The target is the molybdopterin synthase sulfur carrier subunit from Acidobacteriota.

Target sequence: MKVKVLFFGATADLTRKRQAEIEITEDAVAANVLEQIFAEFPSLVKHHDKKSLLFSINQEYSSGDEKIKEGDELAIFTAVSGG

Starting antibody Fv, numbered sequentially along each chain: VH: QVQLVQSGAEVKKPGSSVKVSCKASGGTLNKYIVHWVRQAPGQGLEWMGEILVNLGLTDYNQRFKGRVTITADESTSTAYMELSSLRSEDTAVYYCARNNTNRRSQGFAIWGQGTLVTVSS VL: DIVMTQTPLSLSVTPGQPASISCRSSQSLDDSDSSYGGHWYLQKPGQSPQLLIYEASNRASGVPDRFSGSGSGTDFTLKISRVEAEDVGVYYCMQDLSVEITFGQGTKLEIK

Co-folded model of the target and the binder:
């Protein structure tokens, strides 16, 4: 099944894309999709700790356990940090 | 039925800043992406940047990097674009626009009326 | 930046006749089943732009069916089957694949 991944700010700069489509398995959870995104866009993790990246599913923050459905819209971005 | 209502025209001096507002009426900006697009006199459309209102996530045209700040206030359904270090070349009509749906990539279906910003000494 | 090139830049059409506007991108705008090109806008005189077509072939709500879009990859076309006086204005194509969204330079449509 296919999902859209959106890139904003630093992740858009690193991938040179606004968005991409990712083919995933039907039983994937958010953490699985993140690892696939890192494999397809290795620049995301070359200069950043994976823990500094945040993830949303349909504009709701994700901790990684959510099941992903056909047509879901995912975003990957950096934390807004004052420190 | 949804309308984007922008703040009024402004006359600015070179080197100053302008902040244009864009308020949703009869609808919301929450979970939508708001874009800012400008049009210099007699010229075409130039995309400046976008904000995903719900999460405050932004992207900017690299041409304006460092001079443009896009923000939103979800509670008032209002987006803002601030352009700093104004030059005469920044004289343009500035539009806000909302995506067709709450998805990022389905066209800009709802546009504000435009805000003329004139930069002159 | 992805360059969007429109042809013609100006078009003069007799009412009731068809019109066709081409948009060509400097690189493919396809990603899987989606097209991030072929978004078309009309800016009527003194007005804000209005969406006509999105994702190459989908008419926006309220747009008459005399407007149609087609294309993929690098080549996109907007067609008006029978031009009416209210169709006067400047037509823009747009892509939203890249980080920087870009528009074509515009095509001015006039009535002959």

All structures and outcomes here are computed predictions, not laboratory measurements.

Round 1 tries heavy-chain K31N+R104A with light-chain D31M. The lysine touches target Q59 and pairs with E60, the arginine lies against L6, F8 and R18, and the aspartate grazes Q19, A20 and E21. For this combination, predicted binding is higher, and it becomes the current lead. The asparagine keeps target Q59, the alanine backbone hydrogen-bonds to E73, and the methionine rests on Q19. Removing a positive charge beside target R18 may help, though no swap is tested alone.

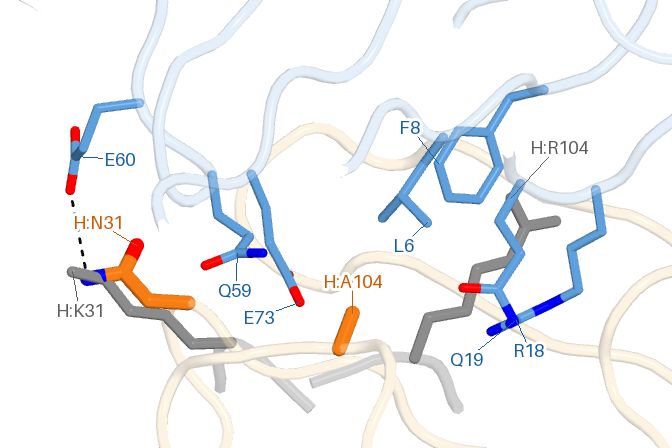
Heavy-chain K31N+R104A near target R18, Q59, E60 and E73, with old side chains gray, new ones orange and target residues blue. Throughout, dashed lines are the polar contacts of just the one model drawn; only those that persist from model to model count as bonds in the text.

Round 2 tries light-chain M31F, replacing the methionine on target Q19. As a variant of the current lead, it is a weaker predicted binder. The ring meets target K17, A20 and F41 instead, suggesting that it cannot settle where the flexible methionine does.

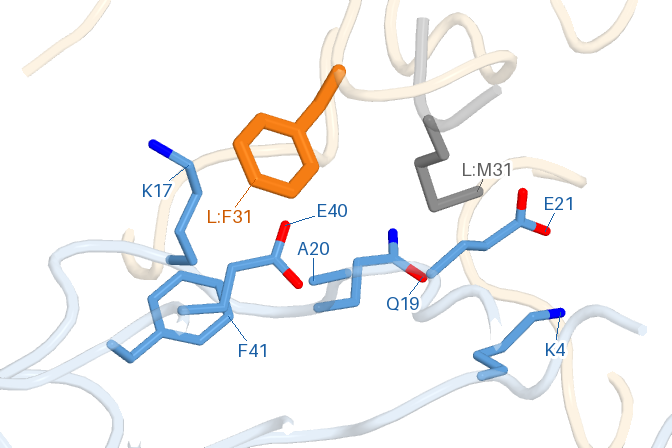
Light-chain M31F near target K17, Q19, A20 and F41.

Round 3 pairs heavy-chain N102S with light-chain L97R. The asparagine skims target Q59 and E73, while the leucine bonds backbone to backbone with R18. For modelled binding, the pair is detrimental. The serine finds no lasting contact, and the arginine keeps the backbone bond but sits near target K17, where charge repulsion may contribute.

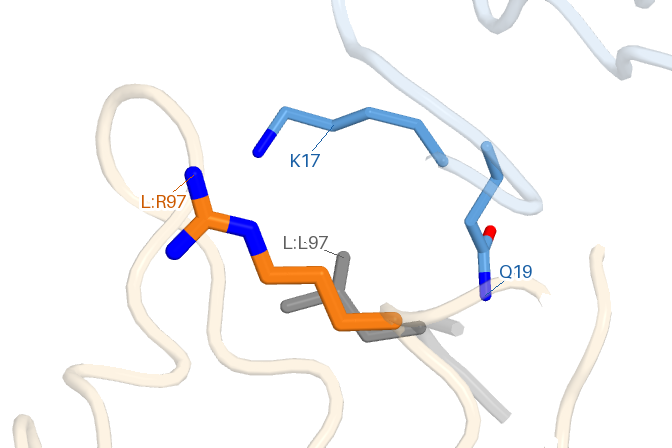
Light-chain L97R near target K17 and Q19.

Round 4 tries heavy-chain N31R+T58L. The asparagine rests on target Q59, and the threonine only brushes F8 and G9. Relative to the current lead, the pair is likely beneficial for binding, and it is carried forward. The arginine restores a salt bridge to target E60, and the leucine backbone bonds to that of G9. Either could account for the gain.

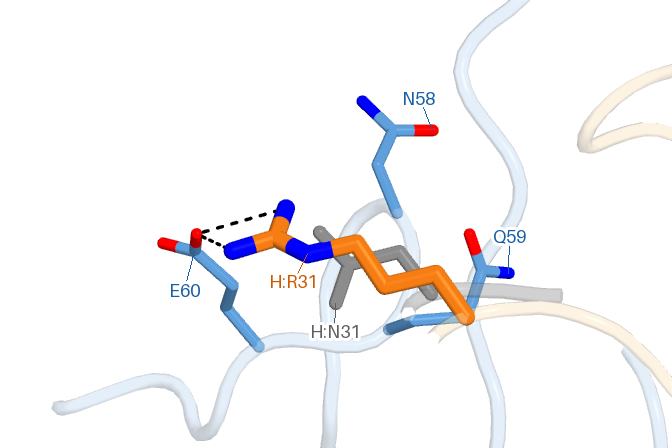
Heavy-chain N31R near target N58, Q59 and E60.

Round 5 tries light-chain I101E, where the isoleucine leans on target R18. This variant's computed binding is on par with that of the current lead, which stays. The glutamate keeps the contact and adds a salt bridge, whose value may be offset by the cost of stripping water from the charges.

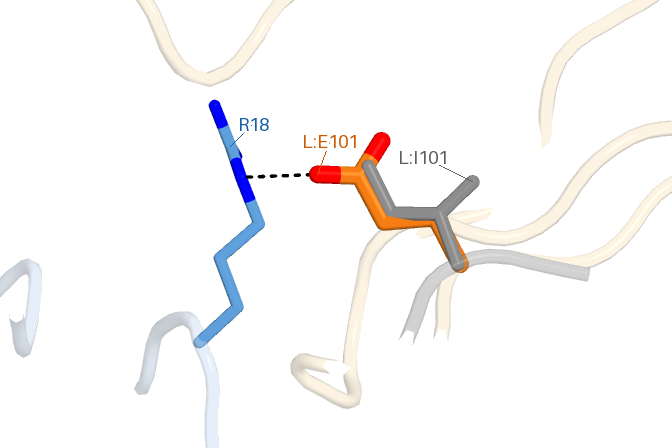
Light-chain I101E beside target R18.

Round 6 tries light-chain M31D+D96N. The methionine now touches target K4, Q19 and A20, while the aspartate salt-bridges R18 and hydrogen-bonds to Q19. For this pair, predicted binding is lower. The new aspartate reaches target A20 and the E21 backbone, and the asparagine holds Q19 but releases R18. Lost charge pairing, lost methionine packing or both may be responsible.

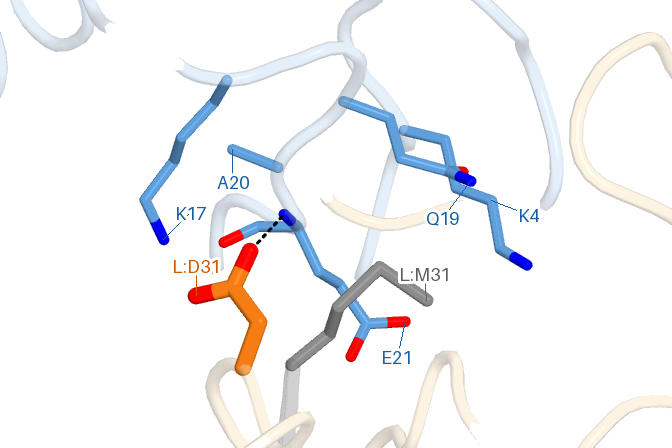
Light-chain M31D near target K4, Q19, A20 and E21.

Round 7 tries light-chain D96L, changing only that partner of target R18 and Q19. The variant is predicted to be a far weaker binder than the current lead. The leucine retains just the backbone bond to target Q19. This polar site probably needs a side chain that can answer the arginine's charge and accept a hydrogen bond.

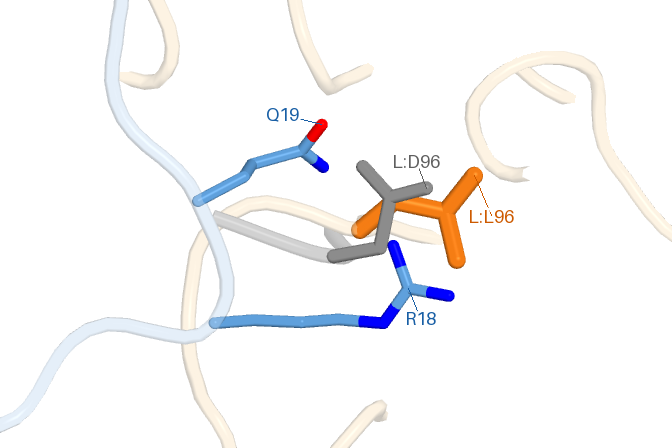
Light-chain D96L beside target R18 and Q19.

Round 8 tries heavy-chain I33Y in CDR-H1, where the isoleucine scarcely reaches target L6, F8 and R18. For modelled binding, the swap is beneficial, and it joins the current lead. The tyrosine settles against target F8, and heavy-chain R103 gains a salt bridge to target E73. The larger aromatic side chain plausibly fills a gap.

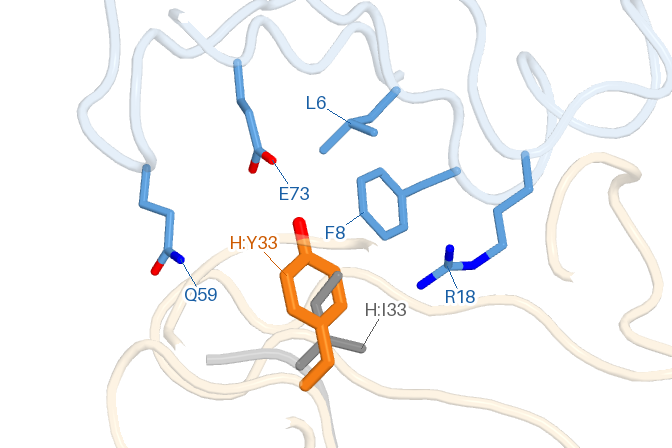
Heavy-chain I33Y near target L6, F8 and R18.

Round 9 tries light-chain M31F on this new lead, whose methionine lies along target Q19 and E21. The swap is likely detrimental to binding. The ring keeps only target E21, and light-chain S32 and S35 lose their hydrogen bonds to that residue, though light-chain S34 gains one. A rigid ring seems to unsettle CDR-L1.

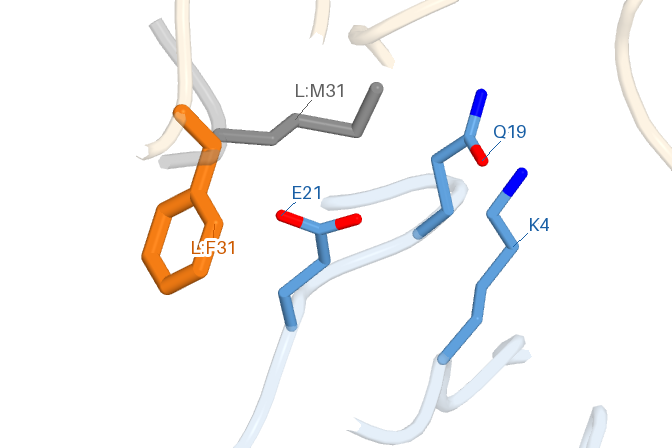
Light-chain M31F near target K4, Q19 and E21.

Round 10 tries heavy-chain L52W in CDR-H2, where the leucine sits against target F8 and Q59. This variant's predicted binding is far weaker than that of the current lead. The tryptophan adds target L6 and A75, but heavy-chain R103 loses its salt bridge and heavy-chain A104 its bond to target R18. The bulk may push CDR-H3 out of position.

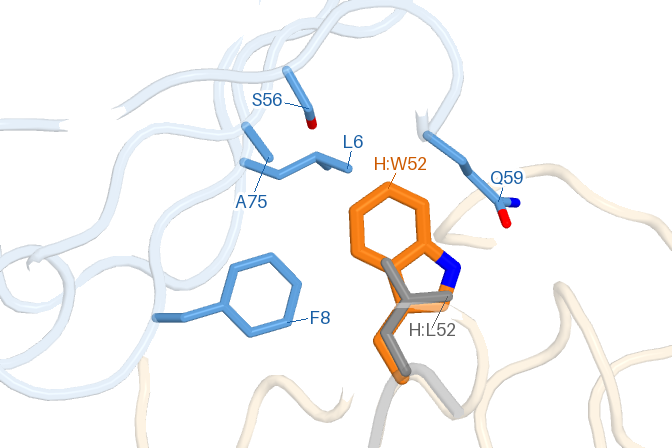
Heavy-chain L52W near target L6, F8, Q59 and A75.

Round 11 tries heavy-chain A104Y+S105F in CDR-H3. The alanine touches target L6 and bonds through its backbone to R18 and E73, while the serine grazes K4 and Q19. For this pair, computed binding is much lower. Both rings press on target L6 and R18, while heavy-chain E50 loses its packing on that arginine and heavy-chain L58 its bond to target G9. Crowding is plausible, though neither ring can be singled out.

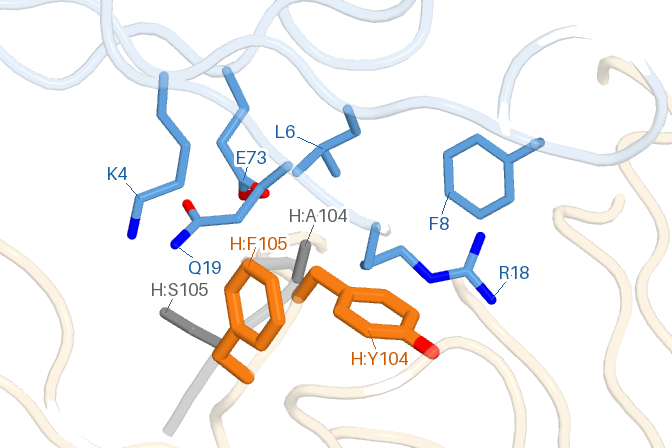
Heavy-chain A104Y+S105F near target K4, L6, R18 and Q19.

Round 12 tries heavy-chain L52V, shortening the side chain on target F8 and Q59. As a variant of the current lead, it is a far weaker predicted binder. The valine keeps target F8 but no longer reaches Q59. With the tryptophan result, this suggests a space closely fitted to leucine.

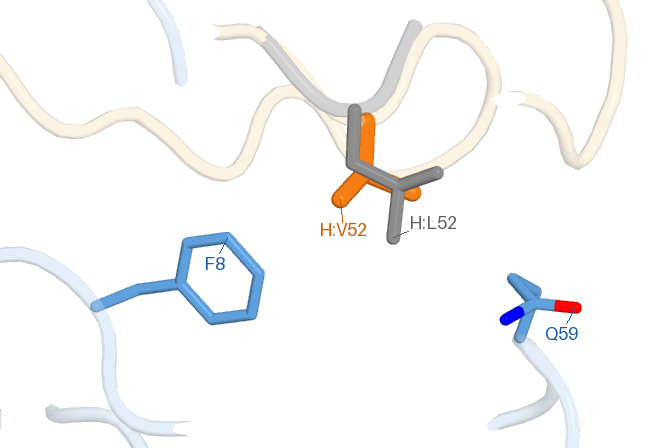
Heavy-chain L52V beside target F8 and Q59.

Round 13 tries heavy-chain L57W, where the leucine nestles against target F8 and F77. For modelled binding, the swap is strongly detrimental. The tryptophan keeps both, adds target S56 and A75, and hydrogen-bonds to Y61, while light-chain V99 loses its backbone bond to target R16. These contacts do not readily explain so large a drop.

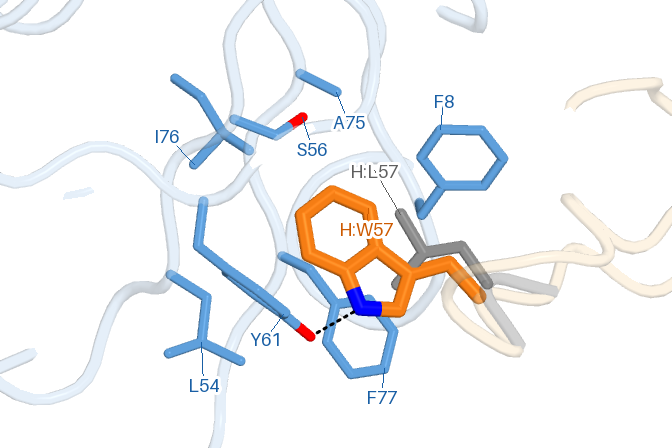
Heavy-chain L57W near target F8, S56, Y61, A75 and F77.

Round 14 combines heavy-chain L58W+N102Y with light-chain L97Y. The old heavy-chain residues bond through their backbones to target G9 and Q59, respectively, and the light-chain leucine does so to target R18 and Q19, also resting on the latter. The combination is likely very detrimental to binding. The heavy-chain bonds persist and the tryptophan reaches target S81, but the light-chain tyrosine keeps only a bond to target Q19. A disturbed CDR-L3 is one possible cause.

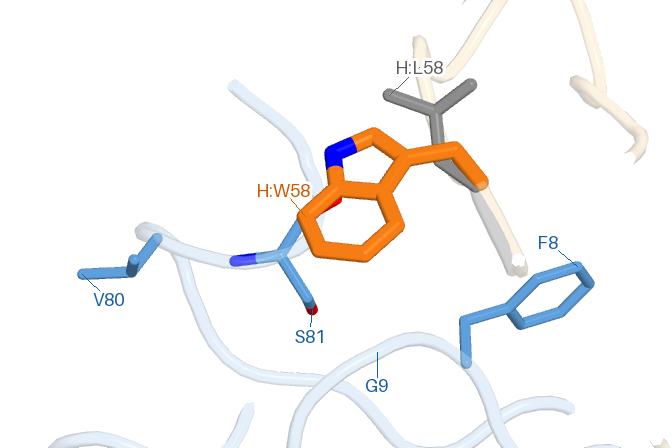
Heavy-chain L58W near target F8, G9, V80 and S81.

Round 15 tries heavy-chain L57P, again replacing the leucine on target F8 and F77. This variant's computed binding is far weaker than that of the current lead. The antibody shifts on the target, and the proline touches target V80 instead. Proline probably both removes the hydrophobic anchor and constrains the loop backbone.

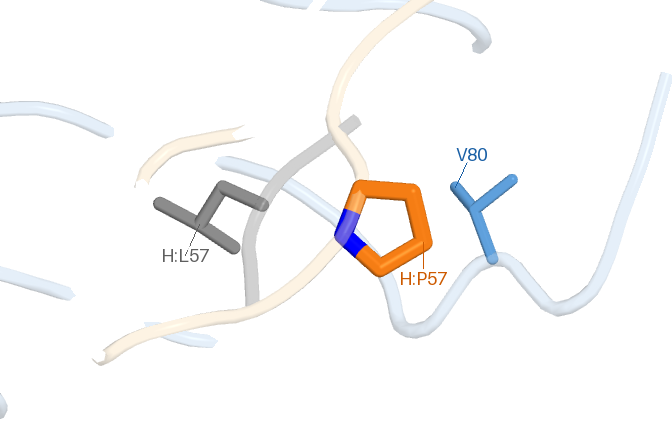
Heavy-chain L57P near target V80, with the old binder laid onto the new pose.

Round 16 tries light-chain M31L at the contact with target Q19 and E21. For this swap, predicted binding is steady, and the current lead keeps its methionine. The leucine covers both residues plus target A20, suggesting that another nonaromatic hydrophobic side chain can do the same job.

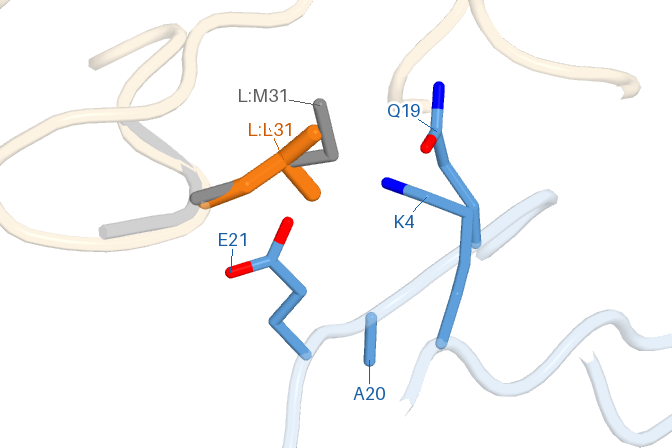
Light-chain M31L near target Q19, A20 and E21.

Round 17 tries heavy-chain L52F+L58Y. The first leucine touches target F8 and Q59, and the second shares a backbone bond with G9. The variant is predicted to be a far weaker binder than the current lead. Its placement on the target is too uncertain to read contacts from. A poor fit at heavy-chain position 52 would agree with earlier rounds, but the swaps are not separated.

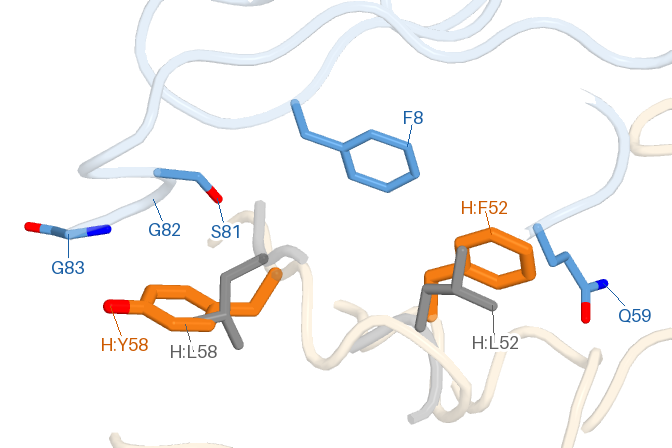
Heavy-chain L52F+L58Y with target F8, Q59, S81, G82 and G83.

The best design overall is the lead from round 8, carrying heavy-chain K31R+I33Y+T58L+R104A and light-chain D31M. It is predicted to bind far better than the start, with a confidently modelled interface.

Final sequence: VH: QVQLVQSGAEVKKPGSSVKVSCKASGGTLNRYYVHWVRQAPGQGLEWMGEILVNLGLLDYNQRFKGRVTITADESTSTAYMELSSLRSEDTAVYYCARNNTNRASQGFAIWGQGTLVTVSS VL: DIVMTQTPLSLSVTPGQPASISCRSSQSLDMSDSSYGGHWYLQKPGQSPQLLIYEASNRASGVPDRFSGSGSGTDFTLKISRVEAEDVGVYYCMQDLSVEITFGQGTKLEIK

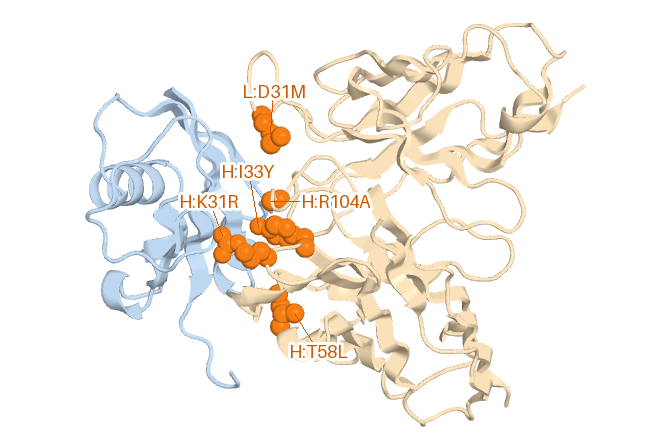
The whole final complex, with the target pale blue, the binder pale orange and side chains that differ from the start as orange spheres.

The predictions favor closely fitted hydrophobic cover around target F8: leucines at heavy-chain 52 and 57, and tyrosine at heavy-chain 33, the only gain traced to a single swap. Around target R18 they favor acidic partners, with light-chain D96 retained alongside the untested heavy-chain E50, although another acid at light-chain 101 adds nothing. Methionine or leucine suits light-chain 31, over target Q19 and E21. Heavy-chain R31 facing target E60, heavy-chain L58 bonding to the target G9 backbone, and the small, uncharged heavy-chain A104 are also favored, though only as parts of combined swaps.

The predictions disfavor resizing heavy-chain L52 or L57, phenylalanine at light-chain 31, and removing the charge at light-chain 96. Less certainly, they argue against positive charge beside target K17 or R18 and paired rings at heavy-chain 104 and 105. Larger side chains often touch more of this target yet fare worse, so added bulk looks useful only where there is room for it.